# Designing a nanobody against TusB

The target is the sulfurtransferase complex subunit TusB from Gammaproteobacteria.

Target sequence: MPQLHLLNKFADHPRFTQCLNQTHAGDSIALTESGVLALPTGINWPEDVVIYALSADLEARGLSPLELPPFVHVIGYEQLVDLTLSTDKVVCW

Starting nanobody, numbered sequentially along the chain: QVQLQESGGGLVQAGGSLRLSCAASGTSRSIYRMGWYRQAPGKEREFVATIVDTVLKNYADSVKGRFTISRDNAKNTVYLQMNSLKPEDTAVYYCAVSLSPRNPDYNAMDYWGQGTQVTVSS

Here is the predicted structure of the unmutated complex.
């Protein structure tokens, strides 16, 4: 059953690596808070996983959508809430 | 590999409604993006709507506010609710899917259905 992973840690945090290692094909990762800072750093995101980034957190940190990998979906708070409500299993990291 | 079967097309008067369905089969992989496209006689195929998960929806400007895309992931089925239909909506409607979340181009879909005819009379 696909899971939604909420990840608010930067790439140097142990929970960040744990999240990526626990993510399976068909899962989604939503990056919030400090997690969005990992997007321009060139890390290898899991291949069969949808990547979302919260627009408010990108704006707060001065990140342009143009600086992100092209496959990242920028979403607002309402879309993030809708994702959590539509997913049977949500994992917070 | 992936087989797509559209249904729900037909003839309807202007102002009417239709609901299209498309069931995907033949894969155990999660389907990333599902979408609807249409082709009118003498025109190129054009984007109508796409959906990622159940919530990330995109529409062509010409159908915004009239069409609603949705999907049932348990059934691998995508729907297009078409309201306030106009004669210019007349076309063959195609279902398409993409399996890879790394392809950002929604026009580069991996698998296509055979199409279902929608005809809107004035």
């Amino acid at each position: 059953m696909p899971q939604l992973h909420l990840l608010n840690k930067f790439a140097d945090h142990p929970r960040f690596t744990q999240c990526l290692n626990q993510t399976h094909a068909g899962d989604s990762i939503a990056l919030t808070e400090s997690g969005v800072l990992a997007l321009p750093t060139g890390i290898n995101w899991p291949e069969d996983v949808v990547i979302y980034a919260l627009s408010a957190d990108l704006e707060a940190r001065g990140l342009s959508p143009l600086e992100l990998p092209p496959f990242v979906h920028v979403i607002g708070y309402e879309q993030l809430v809708d994702l959590t409500l539509s997913t049977d299993k949500v994992v917070c990291w | 590999q992936v087989q797509l079967q559209e249904s729900g097309g037909g003839l309807v008067q202007a102002g009417g409604s239709l609901r299209l369905s498309c069931a995907a089969s033949g894969t155990s992989r999660s389907i990333y993006r599902m979408g609807w496209y249409r082709q009118a006689p003498g025109k190129e195929r054009e984007f109508v709507a796409t959906i990622v998960d159940t919530v990330l929806k995109n529409y062509a400007d010409s159908v915004k506010g009239r069409f609603t895309i949705s999907r049932d992931n348990a059934k691998n089925t995508v729907y297009l609710q078409m309201n306030s239909l106009k004669p210019e909506d007349t076309a063959v409607y195609y279902c398409a899917v993409s399996l890879s979340p790394r392809n950002p181009d929604y026009n580069a879909m991996d698998y296509w259905g055979q199409g279902t005819q929608v005809t809107v009379s004035s």

Every structure and outcome here is a computer prediction, not a laboratory measurement.

## Candidate 1

Q: In the binder's CDR2, Asp53 hydrogen-bonds to target Tyr52 and touches Leu83, while Leu56 rests against target Tyr52, His73 and Ile75. Should mutating aspartate 53 to glutamate and leucine 56 to tyrosine be avoided?

A: Yes, predicted binding drops sharply, and no reliable pose emerges. The larger side chains may crowd this patch, though neither can be blamed individually.

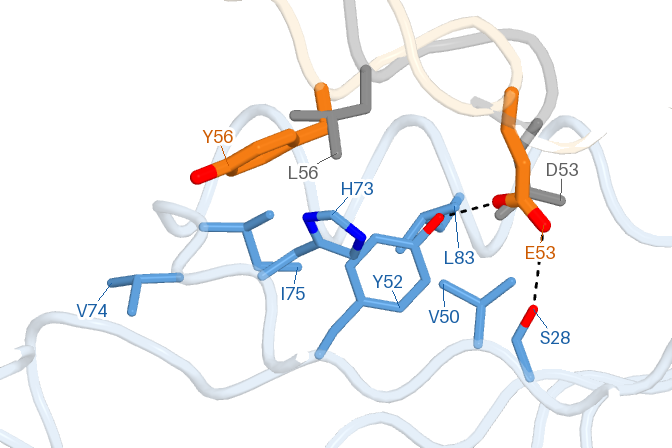
Aspartate 53 to glutamate and leucine 56 to tyrosine near target Tyr52, His73 and Leu83, with old side chains gray, new ones orange and target residues blue. Only one of the repeated predictions is pictured each time, with dashes for its possible hydrogen bonds; some don't hold up in repeat predictions, and the text doesn't count them.

## Candidate 2

Q: Binder Ser30, in CDR1, only grazes target Gly26. Would you expect serine 30 to glutamate to destabilise the complex?

A: No, predicted stability stays about the same. Glu30 reaches target Pro2 and Gly26, but neither offers a charged side chain to pair with. The starting design remains the running best.

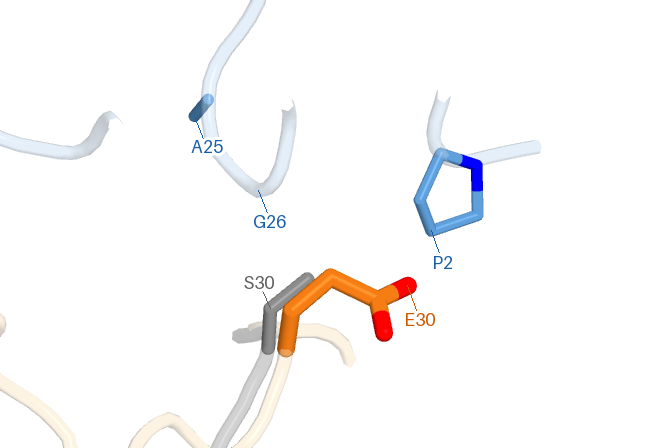
Serine 30 to glutamate beside target Pro2, Ala25 and Gly26.

## Candidate 3

Q: Binder Ser30 skims target Gly26, and Pro101, in CDR3, lies against target Asp48, Val49 and Val50. Does combining serine 30 to tryptophan with proline 101 to asparagine leave affinity intact?

A: No, predicted affinity actually increases, making this the running best. Trp30 covers target Ala25, Gly26 and Asp48. Asn101 hydrogen-bonds to the backbone of target Pro46, Glu47 and Val49 and touches Phe71. Unlike proline, asparagine can donate hydrogen bonds, which may suit this loop, although the two mutations share the credit.

Nearby, binder Tyr32 gains contact with target Val49, binder Val52 with target Val50, and binder Ser100 hydrogen-bonds to target Glu47. Losses include binder Arg29's salt bridge to target Asp48.

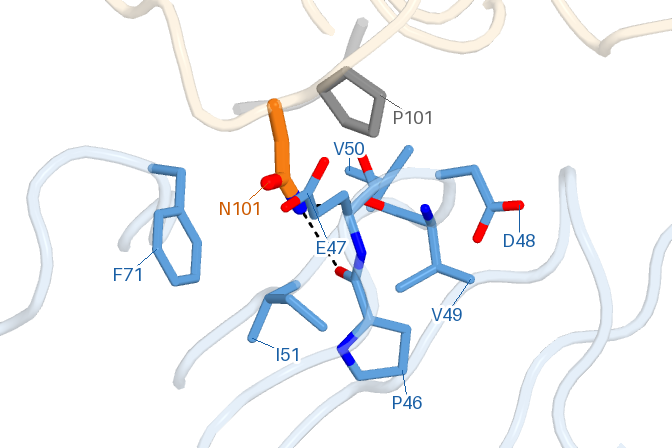
Proline 101 to asparagine beside target Pro46, Glu47, Val49 and Phe71.

## Candidate 4

Q: Binder Lys57, in CDR2, has no lasting target contact. Relative to the running best, would lysine 57 to threonine be expected to raise or lower binding?

A: Neither; predicted binding is essentially unchanged. Thr57 makes no lasting contact either, which probably explains why. The mutation is not kept.

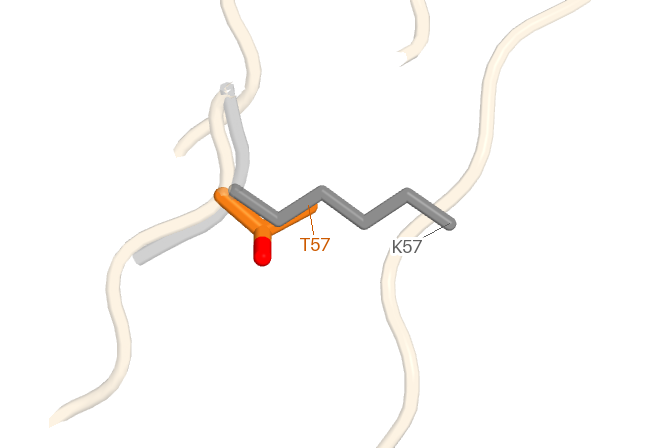
Lysine 57 to threonine, with no target residue close enough to draw.

## Candidate 5

Q: Binder Asn101 holds the target's loop backbone. Its neighbour Arg102 hydrogen-bonds to target Asn44 and the Trp45 backbone, and both touch target Glu47 and Phe71. Should asparagine 101 to leucine with arginine 102 to glutamine be avoided?

A: Yes, predicted binding falls steeply, with no dependable placement of the binder. Leucine's side chain cannot hydrogen-bond, and glutamine lacks arginine's reach and charge. Either loss could be responsible.

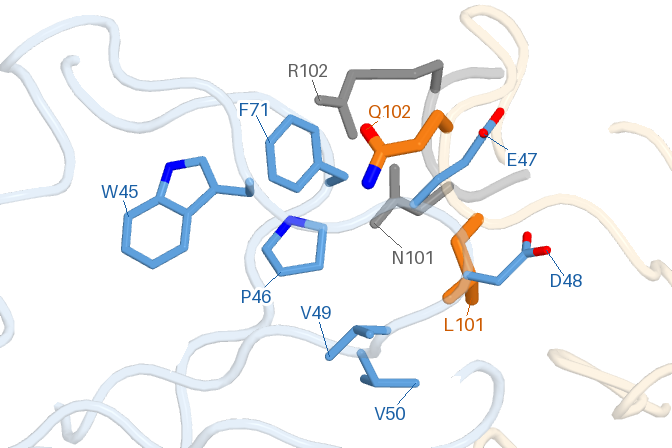
Asparagine 101 to leucine and arginine 102 to glutamine near target Trp45, Glu47 and Phe71.

## Candidate 6

Q: Binder Asn101 bonds to the backbone of target Pro46, Glu47 and Val49. Would you expect asparagine 101 to arginine to destabilise the complex?

A: Yes, the complex is likely much destabilised, and its arrangement becomes uncertain. Arginine donates hydrogen bonds, but may be too long to use the same partners.

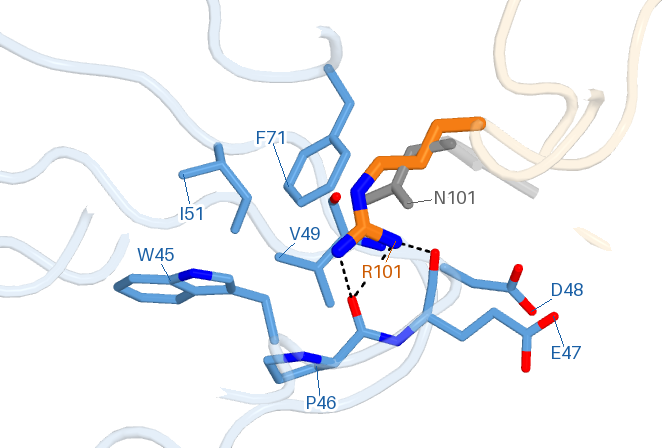
Asparagine 101 to arginine beside target Pro46, Glu47 and Val49.

## Candidate 7

Q: Binder Val52, in CDR2, sits against target Val50. Does valine 52 to isoleucine leave affinity intact?

A: No, affinity is predicted to rise, and this becomes the running best. Ile52 touches the same target residue, so its extra carbon may simply improve the hydrophobic fit.

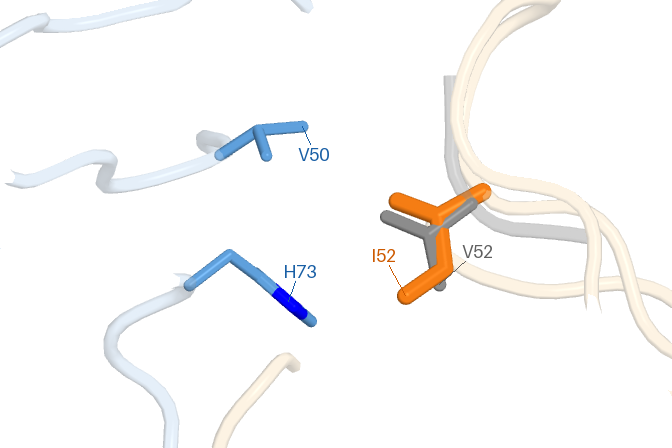
Valine 52 to isoleucine near target Val50 and His73.

## Candidate 8

Q: Binder Tyr32, in CDR1, covers target Val49 and Val50 and hydrogen-bonds to His73, while binder Asn101 grips the target loop. Would tyrosine 32 to glycine with asparagine 101 to phenylalanine be expected to raise or lower binding?

A: Lower it greatly, most likely; no convincing complex is modelled. Glycine removes a ring and phenylalanine replaces a small amide, so the cause could lie at either position.

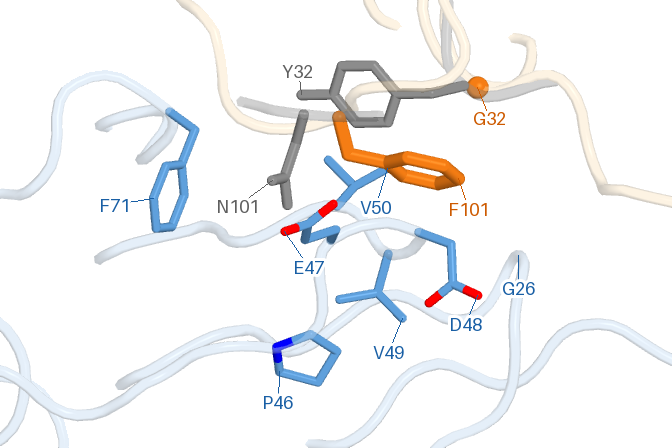
Tyrosine 32 to glycine and asparagine 101 to phenylalanine, overlaid on the earlier pose near target Glu47, Val50 and Phe71.

## Candidate 9

Q: Besides its hydrogen bonds, binder Asn101 touches target Glu47 and Phe71. Should asparagine 101 to isoleucine be avoided?

A: Yes, predicted binding drops heavily, leaving the pose in doubt. A branched hydrocarbon probably fits poorly against the polar backbone groups that asparagine satisfies.

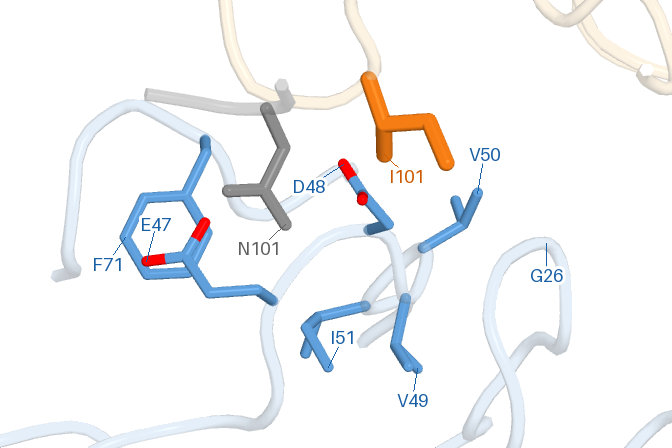
Asparagine 101 to isoleucine near target Glu47, Val49 and Phe71.

## Candidate 10

Q: Binder Asn101 meets the target backbone at Pro46, Glu47 and Val49. Would you expect asparagine 101 to aspartate to destabilise the complex?

A: Yes, severe destabilisation is predicted, with no trustworthy pose. Aspartate has nearly the same shape, but its side chain cannot donate hydrogen bonds and brings negative charge near target Glu47 and Asp48. Matching the size is apparently not enough.

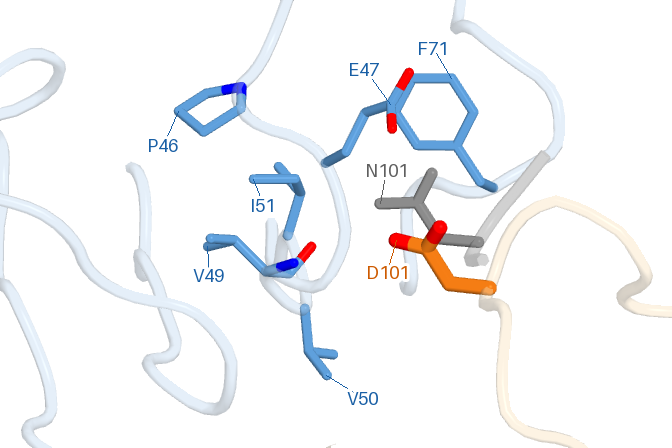
Asparagine 101 to aspartate beside target Pro46, Glu47 and Val49.

## Candidate 11

Q: Binder Trp30 lies over target Ala25, Gly26 and Asp48, and binder Asn101 bonds to the target loop. Does tryptophan 30 to tyrosine with asparagine 101 to tryptophan leave affinity intact?

A: No, predicted affinity plunges, and the binder finds no clear position. Bulk at 101 is a plausible cause given the earlier candidates, but Tyr30's effect cannot be separated out.

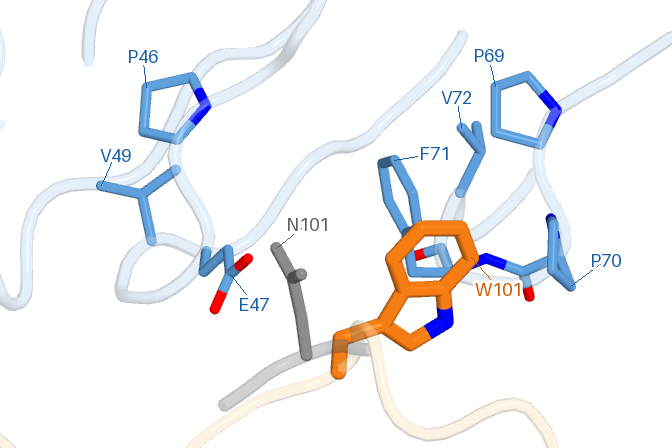
Asparagine 101 to tryptophan, overlaid on the earlier pose near target Glu47, Pro70 and Phe71.

## Candidate 12

Q: Binder Asn101 touches the acidic target residue Glu47 and bonds to the surrounding backbone. Would asparagine 101 to lysine be expected to raise or lower binding?

A: Lower it substantially, most likely, and the pose is unresolved. As with arginine, positive charge seems unable to make up for losing a short, neutral amide.

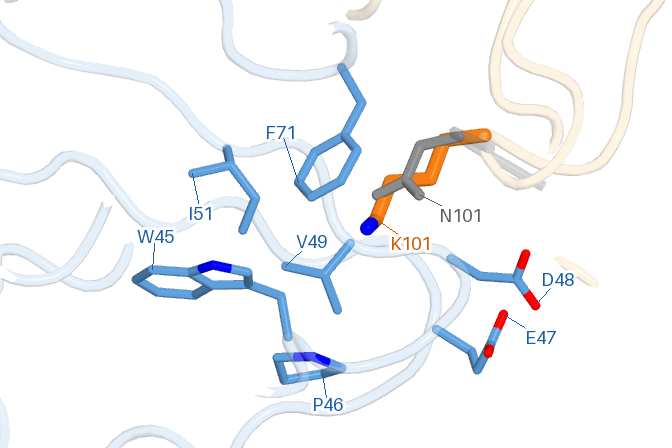
Asparagine 101 to lysine near target Glu47, Asp48 and Val49.

## Candidate 13

Q: Binder Leu99, in CDR3, only brushes target Glu47 and Asp48. Should leucine 99 to phenylalanine be avoided?

A: No, it boosts predicted binding and is carried into the running best. Phe99 touches the same residues just as lightly, so the contacts do not explain the gain.

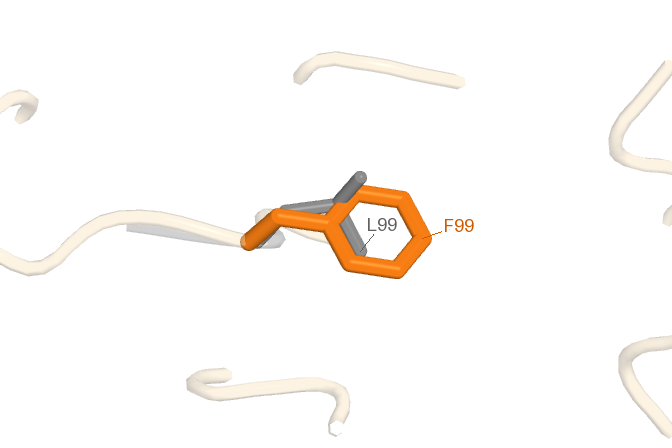
Leucine 99 to phenylalanine, with no target residue close enough to draw.

## Candidate 14

Q: Binder Tyr32 leans on target Val49 and Val50 and hydrogen-bonds to His73. Would you expect tyrosine 32 to serine to destabilise the complex?

A: Yes, the modelled complex is far less stable, and the binder shifts. Ser32 hardly reaches target Val50. Binder Trp30 trades target Asp48 for Met1 and Pro2, and binder Arg29 regains its salt bridge. Binder Ser100 and Asn101 lose hydrogen bonds to target Glu47 and Pro46, respectively. A hydroxyl without the ring seems unable to hold the binder in place.

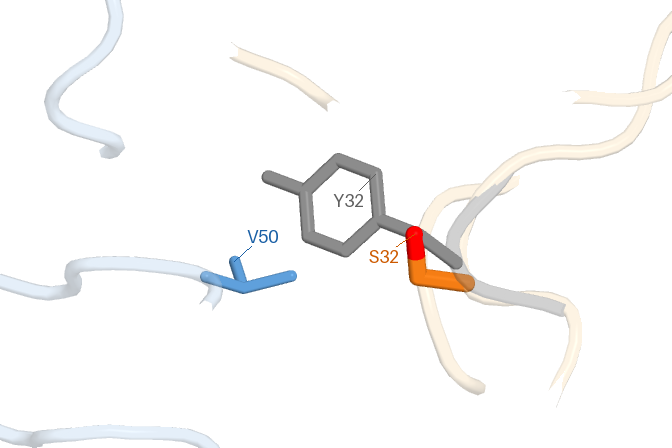
Tyrosine 32 to serine near target Val50, with the old binder overlaid on the new pose.

## Candidate 15

Q: Binder Tyr32 spans target Val49, Val50 and His73. Does tyrosine 32 to glycine, on its own, leave affinity intact?

A: No, predicted affinity falls dramatically, without a credible pose. Losing the ring and hydroxyl probably removes a central support, and this alone could account for candidate 8.

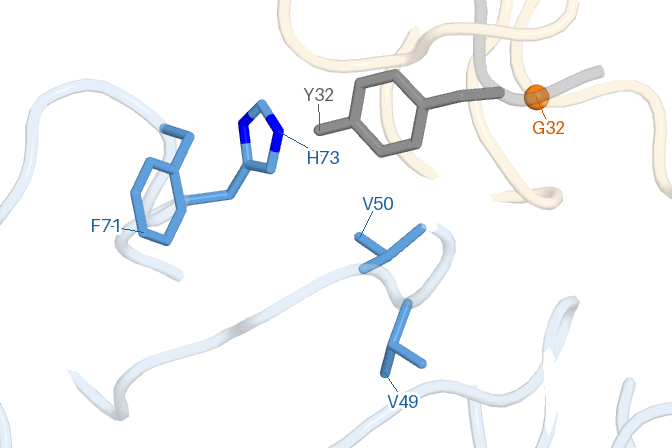
Tyrosine 32 to glycine near target Val49, Val50 and His73.

## Candidate 16

Q: Binder Val55, in CDR2, nestles against target Leu83, on a helix. Would valine 55 to glycine be expected to raise or lower binding?

A: Lower it by a wide margin, most likely, with no settled binding arrangement. Glycine gives up the hydrophobic contact and may also loosen CDR2.

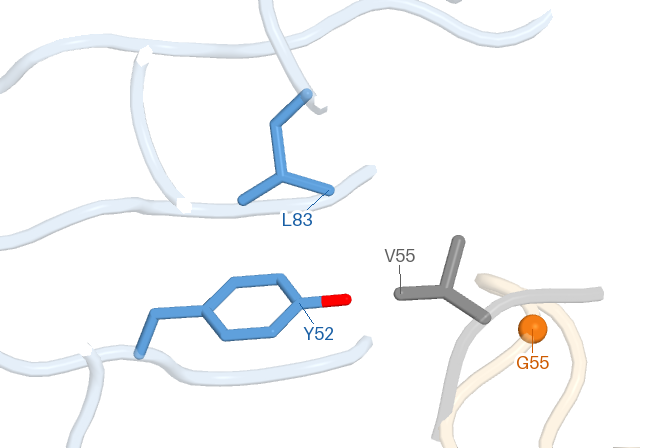
Valine 55 to glycine, overlaid on the earlier pose near target Tyr52 and Leu83.

## The resulting design

The overall best is candidate 13, which carries Trp30, Ile52, Phe99 and Asn101. Its interface is modelled with confidence, and it is predicted to bind far better than the starting nanobody.

Final sequence: QVQLQESGGGLVQAGGSLRLSCAASGTSRWIYRMGWYRQAPGKEREFVATIIDTVLKNYADSVKGRFTISRDNAKNTVYLQMNSLKPEDTAVYYCAVSFSNRNPDYNAMDYWGQGTQVTVSS

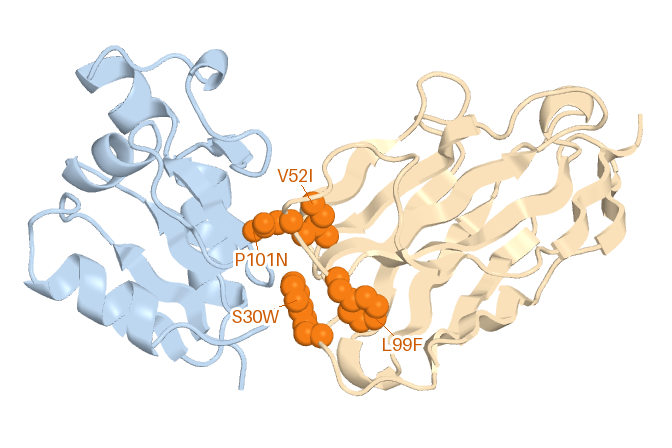
The whole final complex, with the target pale blue, the binder pale orange and the mutated side chains as orange spheres.

## What TusB wants from a binder

Along the target loop from Asn44 to Val49, the predictions favor hydrogen bonding, much of it to the backbone. Binder Asn101 supplies a compact, neutral amide, flanked by Ser100 and Arg102.

Around target Val50, they favor hydrophobic cover from binder Ile52 and Tyr32, whose hydroxyl also reaches target His73. Binder Val55 and Leu56 extend this cover to target Leu83 and Tyr52. Binder Trp30 adds a broad ring over target Ala25 and Gly26, though its benefit is seen only together with Asn101. Phenylalanine is favored at binder position 99, for unclear reasons.

The predictions argue against charged or bulky hydrophobic residues at binder position 101, shrinking Tyr32, stripping Val55 of its side chain, and enlarging Asp53 and Leu56 together.